Researcher: The target is an endonuclease from Pseudomonadota, possibly one domain of it, with this sequence: MRIRQPCVYILASQRNGTLYIGVTSDLIARLHQHRTSAVPGFTRDYGVNRLMWFEQHGTMDEAILREKRLKKWNRAWKISMIEELNPHWDDLAIGLGFERLPDHATPRVTRPNRT

The starting binder is this nanobody: QVQLVESGGGLVQAGGSLRLSCAASGFTSRIYSMAWFRRAPGKEREFVAAIIVAFGATFYTDSVKGRFTISRDHAKNTVSLQMNSLRPEDTAVYYCAANVSVGDIFDSDAYSYWGQGTRVTVSA

Here is the predicted structure of the unmutated complex.
């Protein structure tokens, strides 16, 4: 018997980064797709693959309705909801057995030789 | 001080049901996840079920899907495991575990807090 897990989820590229809202019946399988760049499009092109928030629902219809409502929220409301439960912007996929993704590169200020 | 106390174990015939409870007390940080693990005689401890408390998601090992349900009572900071259609293979000591930070919910080493265990025996 196949057990569905209807979930709405939010991915981000980094703290305060680009957000993506999705819905799935199998969160772990969907995260695997996002994190392996197997899904072409926005999340792959912008590295939006770190799990910041998710919510399980009883049915796919409930999850889809929730997703549609969240997509209409302004950015500040989405960030507030993320930070209420995930104030440090931890990649929650690590809690589901995924390996930590590399941090987005920011140049360190190391005093490079005129480069 | 942090405590996890399991209850509800016992002896039951195959096909029967039991409800385990795990009461958490003394936590000063928000609990991130709670889980049930079990150890059968002569076997390694194995993952049974987990709930990621803040996000309301539940996860199960394949052998218990459709038979066991993990749930949380928000008011009492209690996690329960409803075990239906029990089989002799479900005989084990069941342990409640908890963590206050993000960690692999399937990995027993990721859990910082453990109960003493409650014995479940399923007879033929």
């Amino acid at each position: 018997m196949r057990i569905r897990q209807p979930c709405v989820y939010i991915l981000a590229s980094q703290r305060n980064g680009t957000l993506y809202i999705g819905v799935t019946s199998d969160l772990i399988a969907r995260l695997h797709q996002h994190r392996t760049s197997a899904v072409p499009g926005f999340t792959r092109d912008y590295g939006v693959n770190r799990l910041m928030w998710f919510e399980q629902h009883g049915t796919m219809d409930e999850a889809i309705l929730r997703e549609k409502r969240l997509k209409k929220w302004n950015r500040a409301w989405k960030i507030s909801m993320i930070e209420e439960l995930n104030p440090h912007w931890d990649d929650l996929a690590i809690g589901l057995g995924f390996e930590r993704l590399p941090d987005h590169a920011t140049p360190r200020v190391t005093r490079p030789n005129r480069t | 001080q942090v405590q996890l106390v399991e209850s509800g174990g016992g002896l039951v015939q195959a096909g029967g049901s039991l409800r385990l409870s795990c009461a958490a007390s003394g936590f000063t940080s928000r609990i991130y996840s709670m889980a049930w693990f079990r150890r059968a005689p002569g076997k390694e401890r194995e993952f049974v079920a987990a709930i990621i408390v803040a996000f309301g998601a539940t996860f199960y090992t394949d052998s218990v899907k459709g038979r066991f349900t993990i749930s949380r009572d928000h008011a009492k900071n209690t996690v329960s495991l409803q075990m239906n259609s029990l089989r002799p293979e479900d005989t084990a000591v069941y342990y409640c575990a908890a963590n206050v930070s993000v960690g692999d919910i399937f990995d027993s080493d990721a859990y910082s807090y453990w109960g003493q265990g409650t014995r479940v025996t399923v007879s033929a």

Modeller: All structures and binding effects here are predictions rather than measurements, and may be mistaken.

Researcher: Numbering sequentially along each chain, the first edit is I52->F in the binder's CDR2, where the isoleucine rests against target F54. What happens?

Modeller: The prediction is essentially unchanged, so I52 stays. The ring keeps the F54 contact and reaches target G95 and L96. Nearby, binder F59 takes over from F55 against target F54, and binder T58 loses some hydrogen bonding. The gains and losses probably cancel.

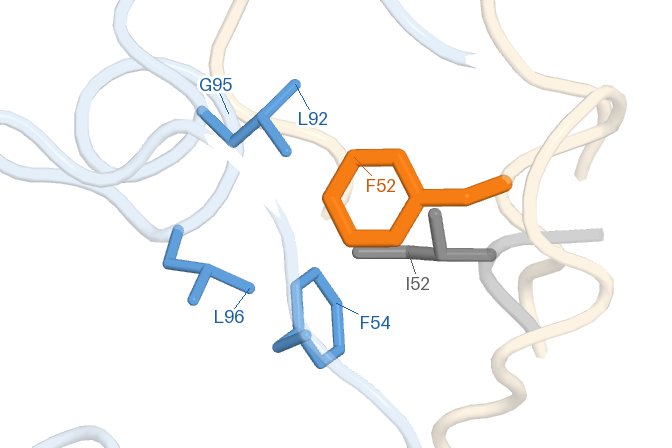
Binder edit I52->F, with the old side chain gray, the new one orange, and target F54, L92, G95 and L96 blue. Here and below, any dashes link polar atoms that lie close in one sampled model; a bond that most other predictions lack is treated as absent in the text.

Researcher: What about I52->T, putting a small polar residue beside target F54?

Modeller: That variant comes out far behind the start, with no reliable placement on the target. Since isoleucine and phenylalanine both serve, the position seems to need a sizeable hydrophobic side chain.

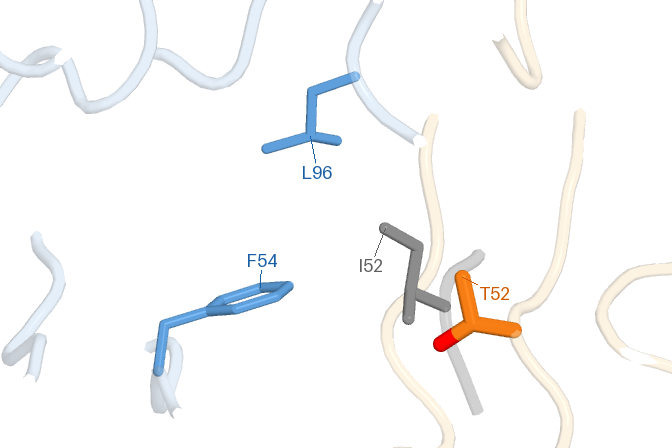
Binder edit I52->T beside target F54 and L96.

Researcher: Binder F59, also in CDR2, lies against target Q5, I28 and L96. How does F59->N fare?

Modeller: The modelled interface deteriorates sharply. Asparagine touches target I3 instead, binder T58 loses hydrogen bonds to target Q5 and Q56, and binder I105 comes off target L96. The ring likely covers a hydrophobic patch and steadies its neighbours in a way a small amide cannot.

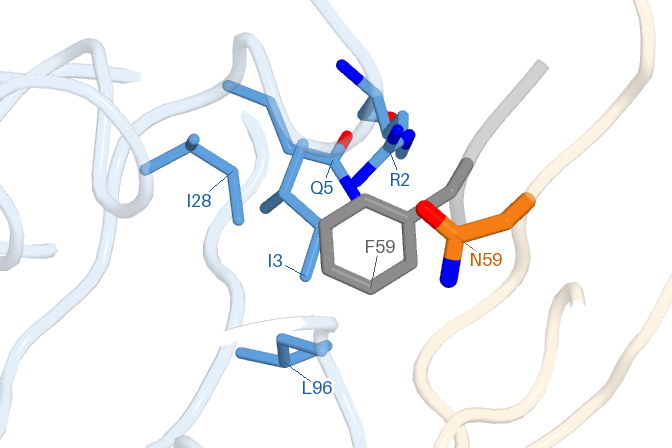
Binder edit F59->N with target I3, Q5, I28 and L96.

Researcher: In CDR3, binder D104 sits against target G97. What does D104->P do?

Modeller: It gives a poorer predicted binder. Proline only grazes target I94 and G95. Binder F59 trades target I28 for F54, and binder T58 loses hydrogen bonds to target Q5 and Q56. Proline restricts the backbone and lacks an amide hydrogen, so it may reshape the loop and shift the whole binder.

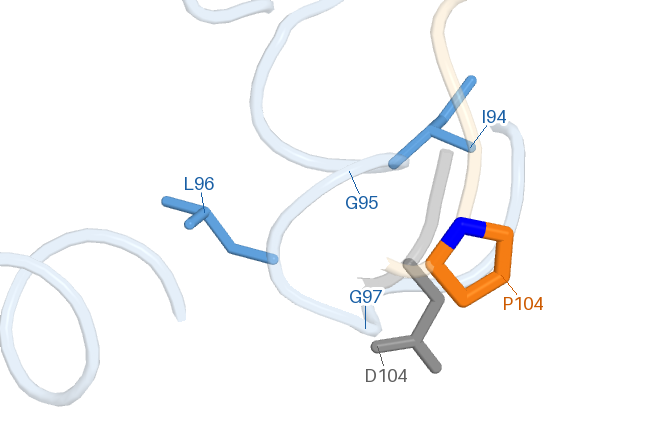
Binder edit D104->P along target I94 through G97.

Researcher: Binder A57 in CDR2 touches target F54. Suppose it is lengthened with A57->Q?

Modeller: The variant falls far behind in the prediction and has no dependable docked arrangement. Alanine's methyl group may fit closely against the target's ring, in a spot where a long polar side chain is costly to bury.

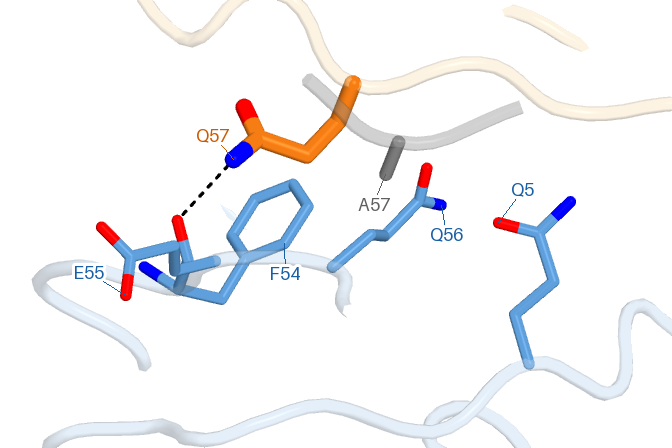
Binder edit A57->Q near target Q5, F54, E55 and Q56.

Researcher: Back at the binder aspartate touching target G97, what comes of D104->I?

Modeller: It is a much poorer predicted binder than the start. Isoleucine still touches G97 and binder F59 gains target F54, but binder F106 leaves target I28 and binder T58 loses its backbone hydrogen bond to target Q5. A branched hydrophobic residue may suit this part of the loop less well than a small polar one.

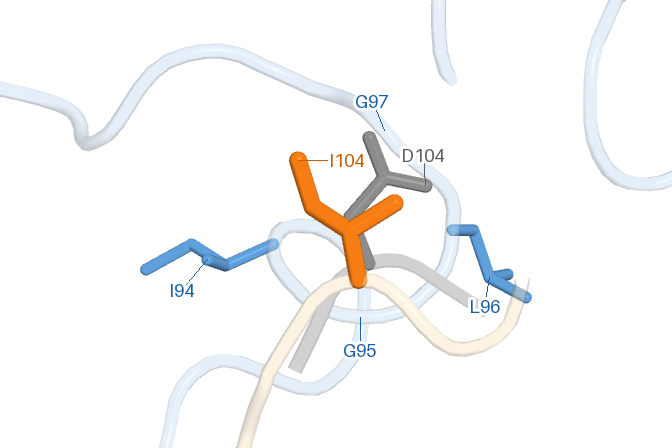
Binder edit D104->I beside target I94 through G97.

Researcher: Binder V102 in CDR3 nestles against target D90, L92 and I94. How about V102->Y?

Modeller: The modelled interface deteriorates. Tyrosine keeps D90 and L92 but loses I94, and forms no hydrogen bond to the target in return. Its larger ring probably fits the site less neatly.

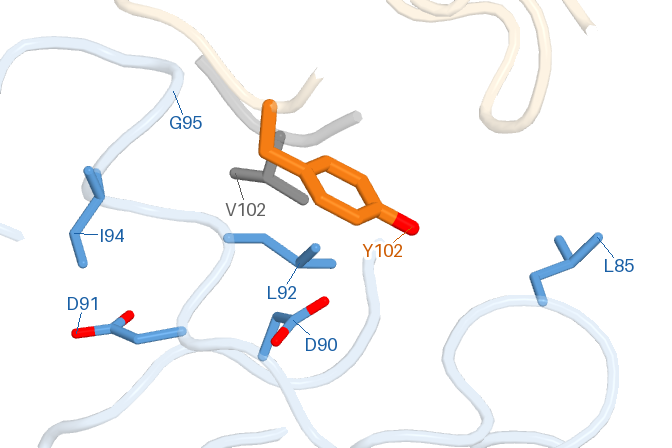
Binder edit V102->Y among target D90, D91, L92 and I94.

Researcher: A57->K puts a positive charge where the binder's alanine meets target F54. What is predicted?

Modeller: A far poorer binder, and the prediction cannot settle on how it sits. As with glutamine, the likely trouble is a long side chain whose tip needs water, placed in a close hydrophobic contact.

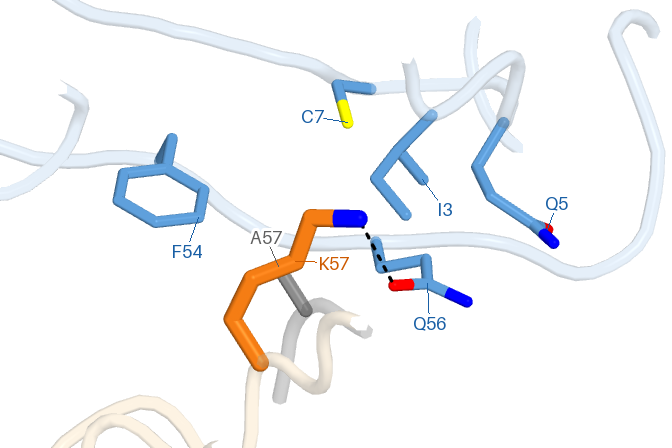
Binder edit A57->K near target Q5, C7, F54 and Q56.

Researcher: And A57->V, with a hydrophobic residue at that same contact with target F54?

Modeller: It comes out behind the start in the prediction, though less severely than lysine. Valine keeps F54 and also touches target E55 and Q56. Hydrophobic character seems easier to accommodate here, but the added bulk may crowd the target's strand.

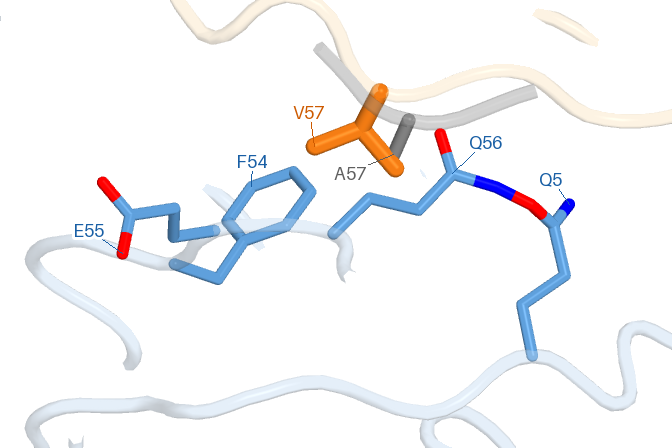
Binder edit A57->V with target F54, E55 and Q56.

Researcher: What if V102->H replaces the binder valine lying against target D90, L92 and I94?

Modeller: The variant is about level with the start in the prediction, so valine stays. Histidine touches D90 and L92 and hydrogen-bonds to D90, but gives up I94, while binder N-to-C neighbour D104 comes away from target G97. The new polar interaction may just offset the lost packing.

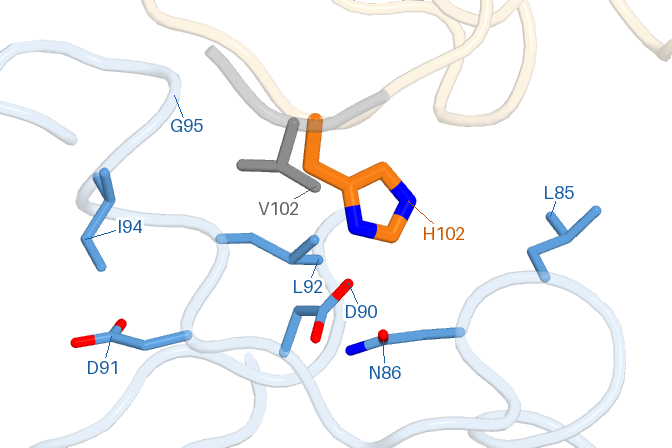
Binder edit V102->H among target D90, L92, I94 and G95.

Researcher: Binder I105 in CDR3 makes a backbone-to-backbone hydrogen bond with target G95 and leans on L96. What follows from I105->V?

Modeller: The result is a poorer predicted binder. The backbone bond survives, but the L96 contact disappears. Valine is one carbon shorter and apparently cannot reach the leucine.

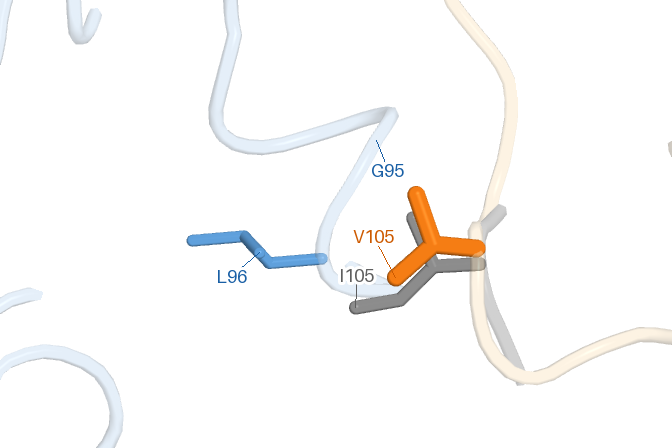
Binder edit I105->V beside target G95 and L96.

Researcher: Its neighbour, binder F106, contacts target I28 and L96. How does F106->I compare?

Modeller: It lands far behind in the prediction, without a trustworthy bound position. Isoleucine is hydrophobic too, so the ring's reach and flat shape are probably what let it span those target side chains.

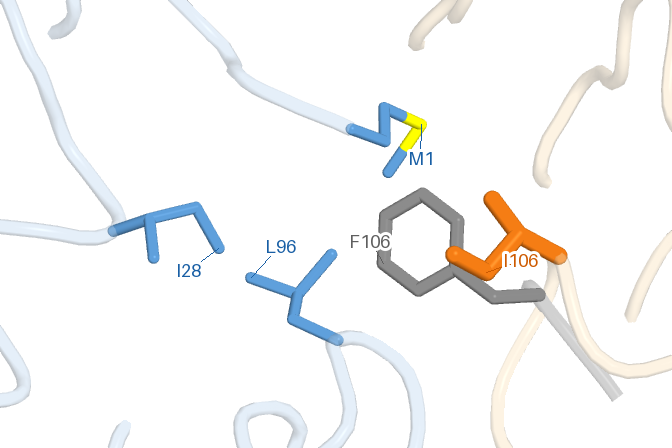
Binder edit F106->I with target M1, I28 and L96.

Researcher: A57->F swaps the binder's methyl group against target F54 for an aromatic ring. What happens?

Modeller: Relative to the start, the modelled interface deteriorates. The ring touches target Q5, C7, L27, F54, E55 and Q56, but binder T58 loses a hydrogen bond to Q56. As with valine, extra contact brings no benefit, perhaps because bulk disturbs the close approach of CDR2 to the strand.

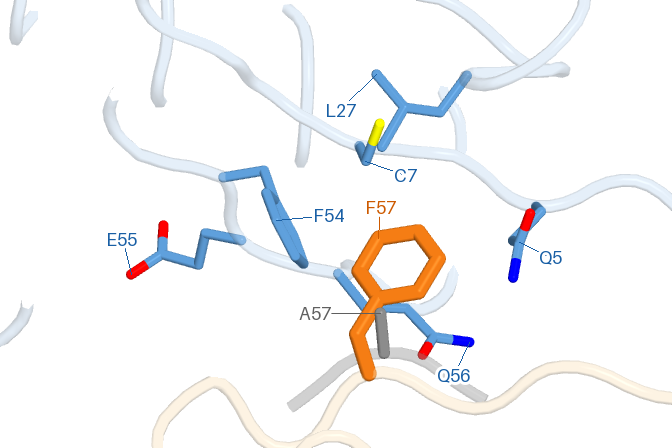
Binder edit A57->F among target Q5, C7, L27, F54, E55 and Q56.

Researcher: V102->N places a small amide where the binder's valine meets target D90, L92 and I94. How does it do?

Modeller: It comes out ahead in the prediction and becomes the best design so far. Asparagine exchanges valine's packing for hydrogen bonds to the backbone of target D91 and G95. Its short amide seems to match backbone groups in this region, which neither the tyrosine nor the histidine bonds to.

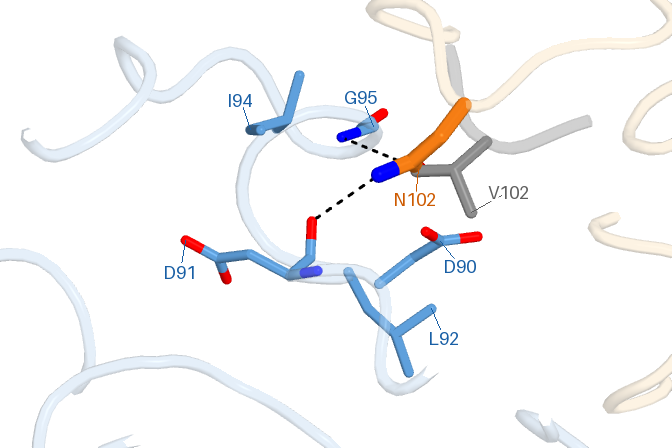
Binder edit V102->N with target D90, D91, L92, I94 and G95.

Researcher: From that design, N102->D changes the binder amide bonded to the backbone of target D91 and G95 into a carboxylate. What is the effect?

Modeller: It is a poorer predicted binder, so N102 stays. Aspartate touches target I94, forms a salt bridge with target R100 and bonds backbone-to-backbone with G95, while binder F55 gains target N86. However, asparagine's hydrogen bonds are gone. A charged carboxylate cannot donate to backbone carbonyls, and may also be repelled by target D90 and D91.

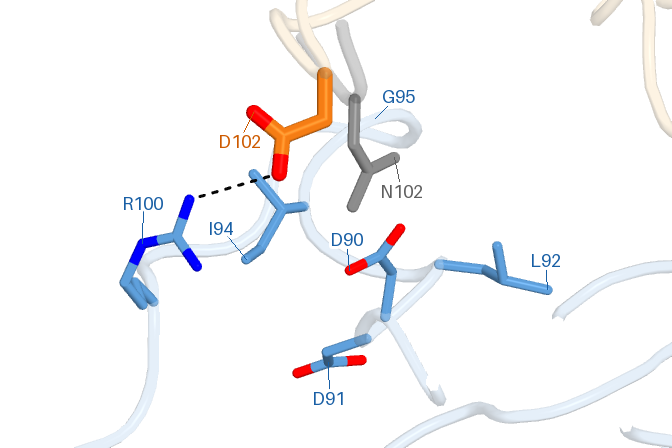
Binder edit N102->D with target D90, D91, I94, G95 and R100.

Researcher: With N102 in place, what does A57->K do at the binder's contact with target F54?

Modeller: The prediction puts it far behind the best design so far, again with no convincing bound arrangement. The gain in CDR3 apparently cannot compensate for a mismatch in CDR2.

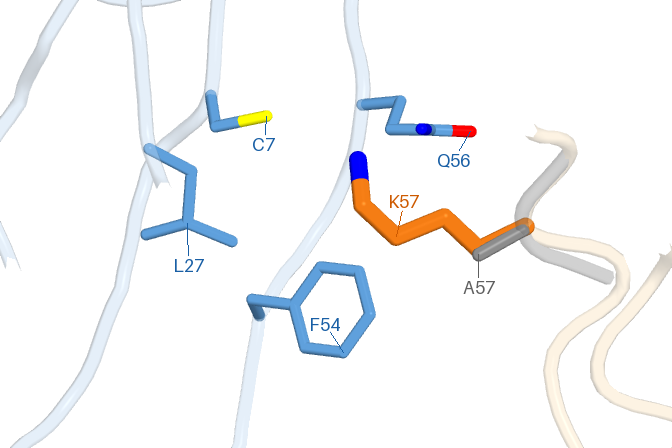
Binder edit A57->K, with the variant overlaid on the earlier design's pose, near target C7, L27, F54 and Q56.

Researcher: Binder Y32 in CDR1 only brushes target L92. What about Y32->R?

Modeller: The modelled interface deteriorates greatly. Arginine forms a salt bridge with target D90, but binder N102 loses its hydrogen bond to the backbone of target G95. Tyrosine may help position CDR3, and a salt bridge that competes with water could be poor compensation for disturbing it.

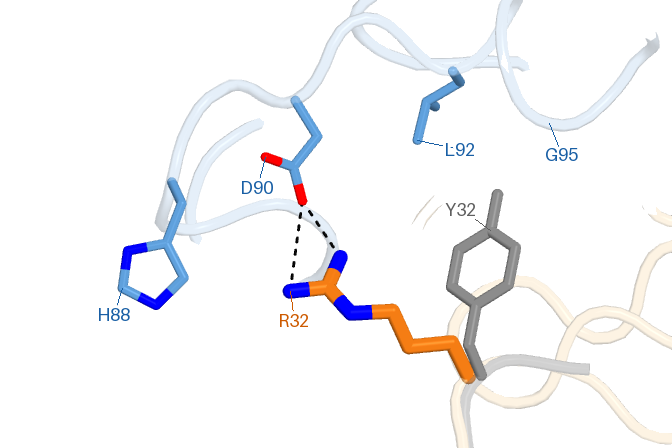
Binder edit Y32->R near target H88, D90, L92 and G95.

Researcher: I105->Y enlarges the binder residue that bonds to target G95 and rests on L96. How does that turn out?

Modeller: This is a much poorer predicted binder than the best design so far. Tyrosine keeps the backbone bond and lies against G95 and L96, but binder F106 loses target I28. The large ring probably displaces its neighbour, whereas valine seemed too short.

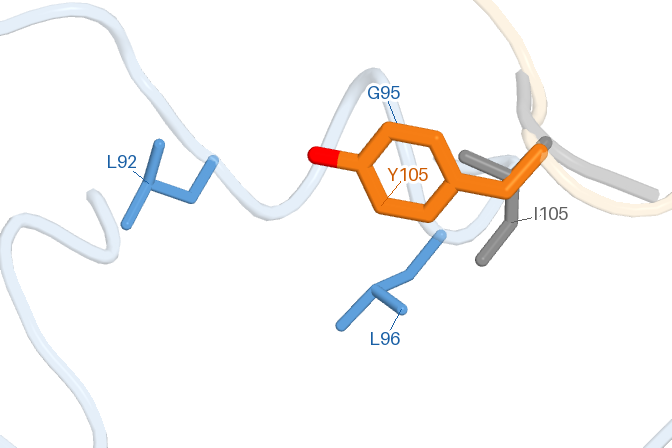
Binder edit I105->Y beside target L92, G95 and L96.

Researcher: D104->N removes the charge from the binder residue against target G97. What does the prediction say?

Modeller: The modelled interface improves, and this edit joins N102 in the best design so far. Asparagine touches G97 just as aspartate does, so the contacts do not explain the gain. Possibly it preserves the loop's shape, unlike proline or isoleucine, while being easier to bring against the target than a charged group.

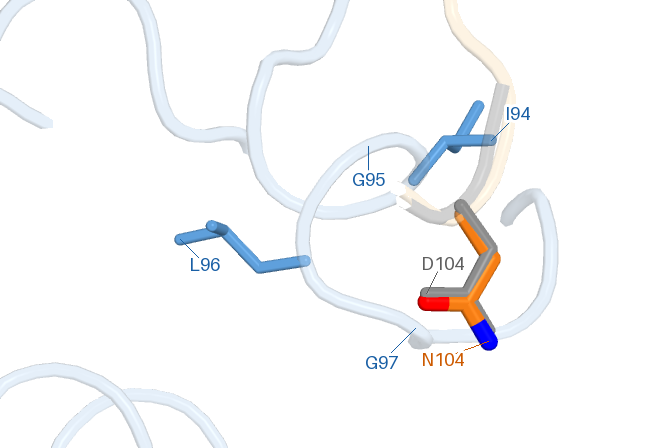
Binder edit D104->N along target I94 through G97.

Researcher: Which design is best overall?

Modeller: The one carrying V102->N and D104->N, a far better predicted binder than the start: QVQLVESGGGLVQAGGSLRLSCAASGFTSRIYSMAWFRRAPGKEREFVAAIIVAFGATFYTDSVKGRFTISRDHAKNTVSLQMNSLRPEDTAVYYCAANVSNGNIFDSDAYSYWGQGTRVTVSA

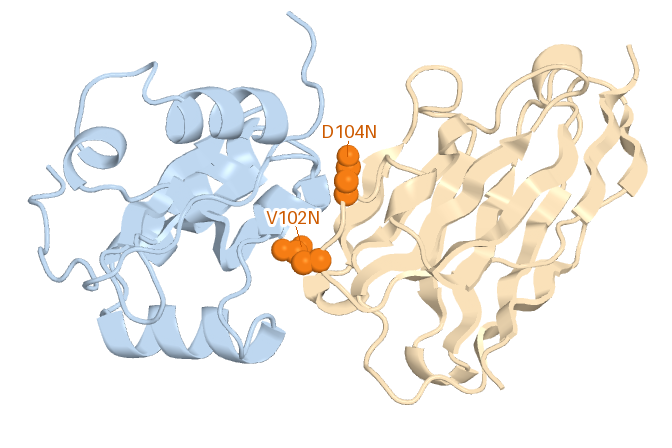
The final complex, with the target pale blue, the binder pale orange, and the side chains from V102->N and D104->N as orange spheres.

Researcher: What does this target want from a binder?

Modeller: The predictions favor aromatic cover for its hydrophobic surface, combined with hydrogen bonds to its backbone. In the final design's CDR2, F55 lies against target W53, F54, L85, N86 and L92, and the backbone of T58 bonds to target Q56, though no edit tests either position. Binder F59 covers target F54 and L96, and binder F106 spans target I28 and L96. Beside target F54, binder position 57 does best as a tiny alanine, and position 52 as a sizeable hydrophobic residue.

In CDR3, the predictions favor neutral amides: N102 bonding to the backbone of target D91 and G95, and N104 against target G97. Binder position 105 pairs its backbone with target G95 and does best as the medium-sized isoleucine.

They argue against enlarging binder A57, making positions 52 or 59 small and polar, and trading the F106 ring for isoleucine. They also disfavor tyrosine or aspartate at 102, proline or isoleucine at 104, and arginine at 32. Extra packing or a new salt bridge brings no predicted gain in the variants where it costs existing hydrogen bonds.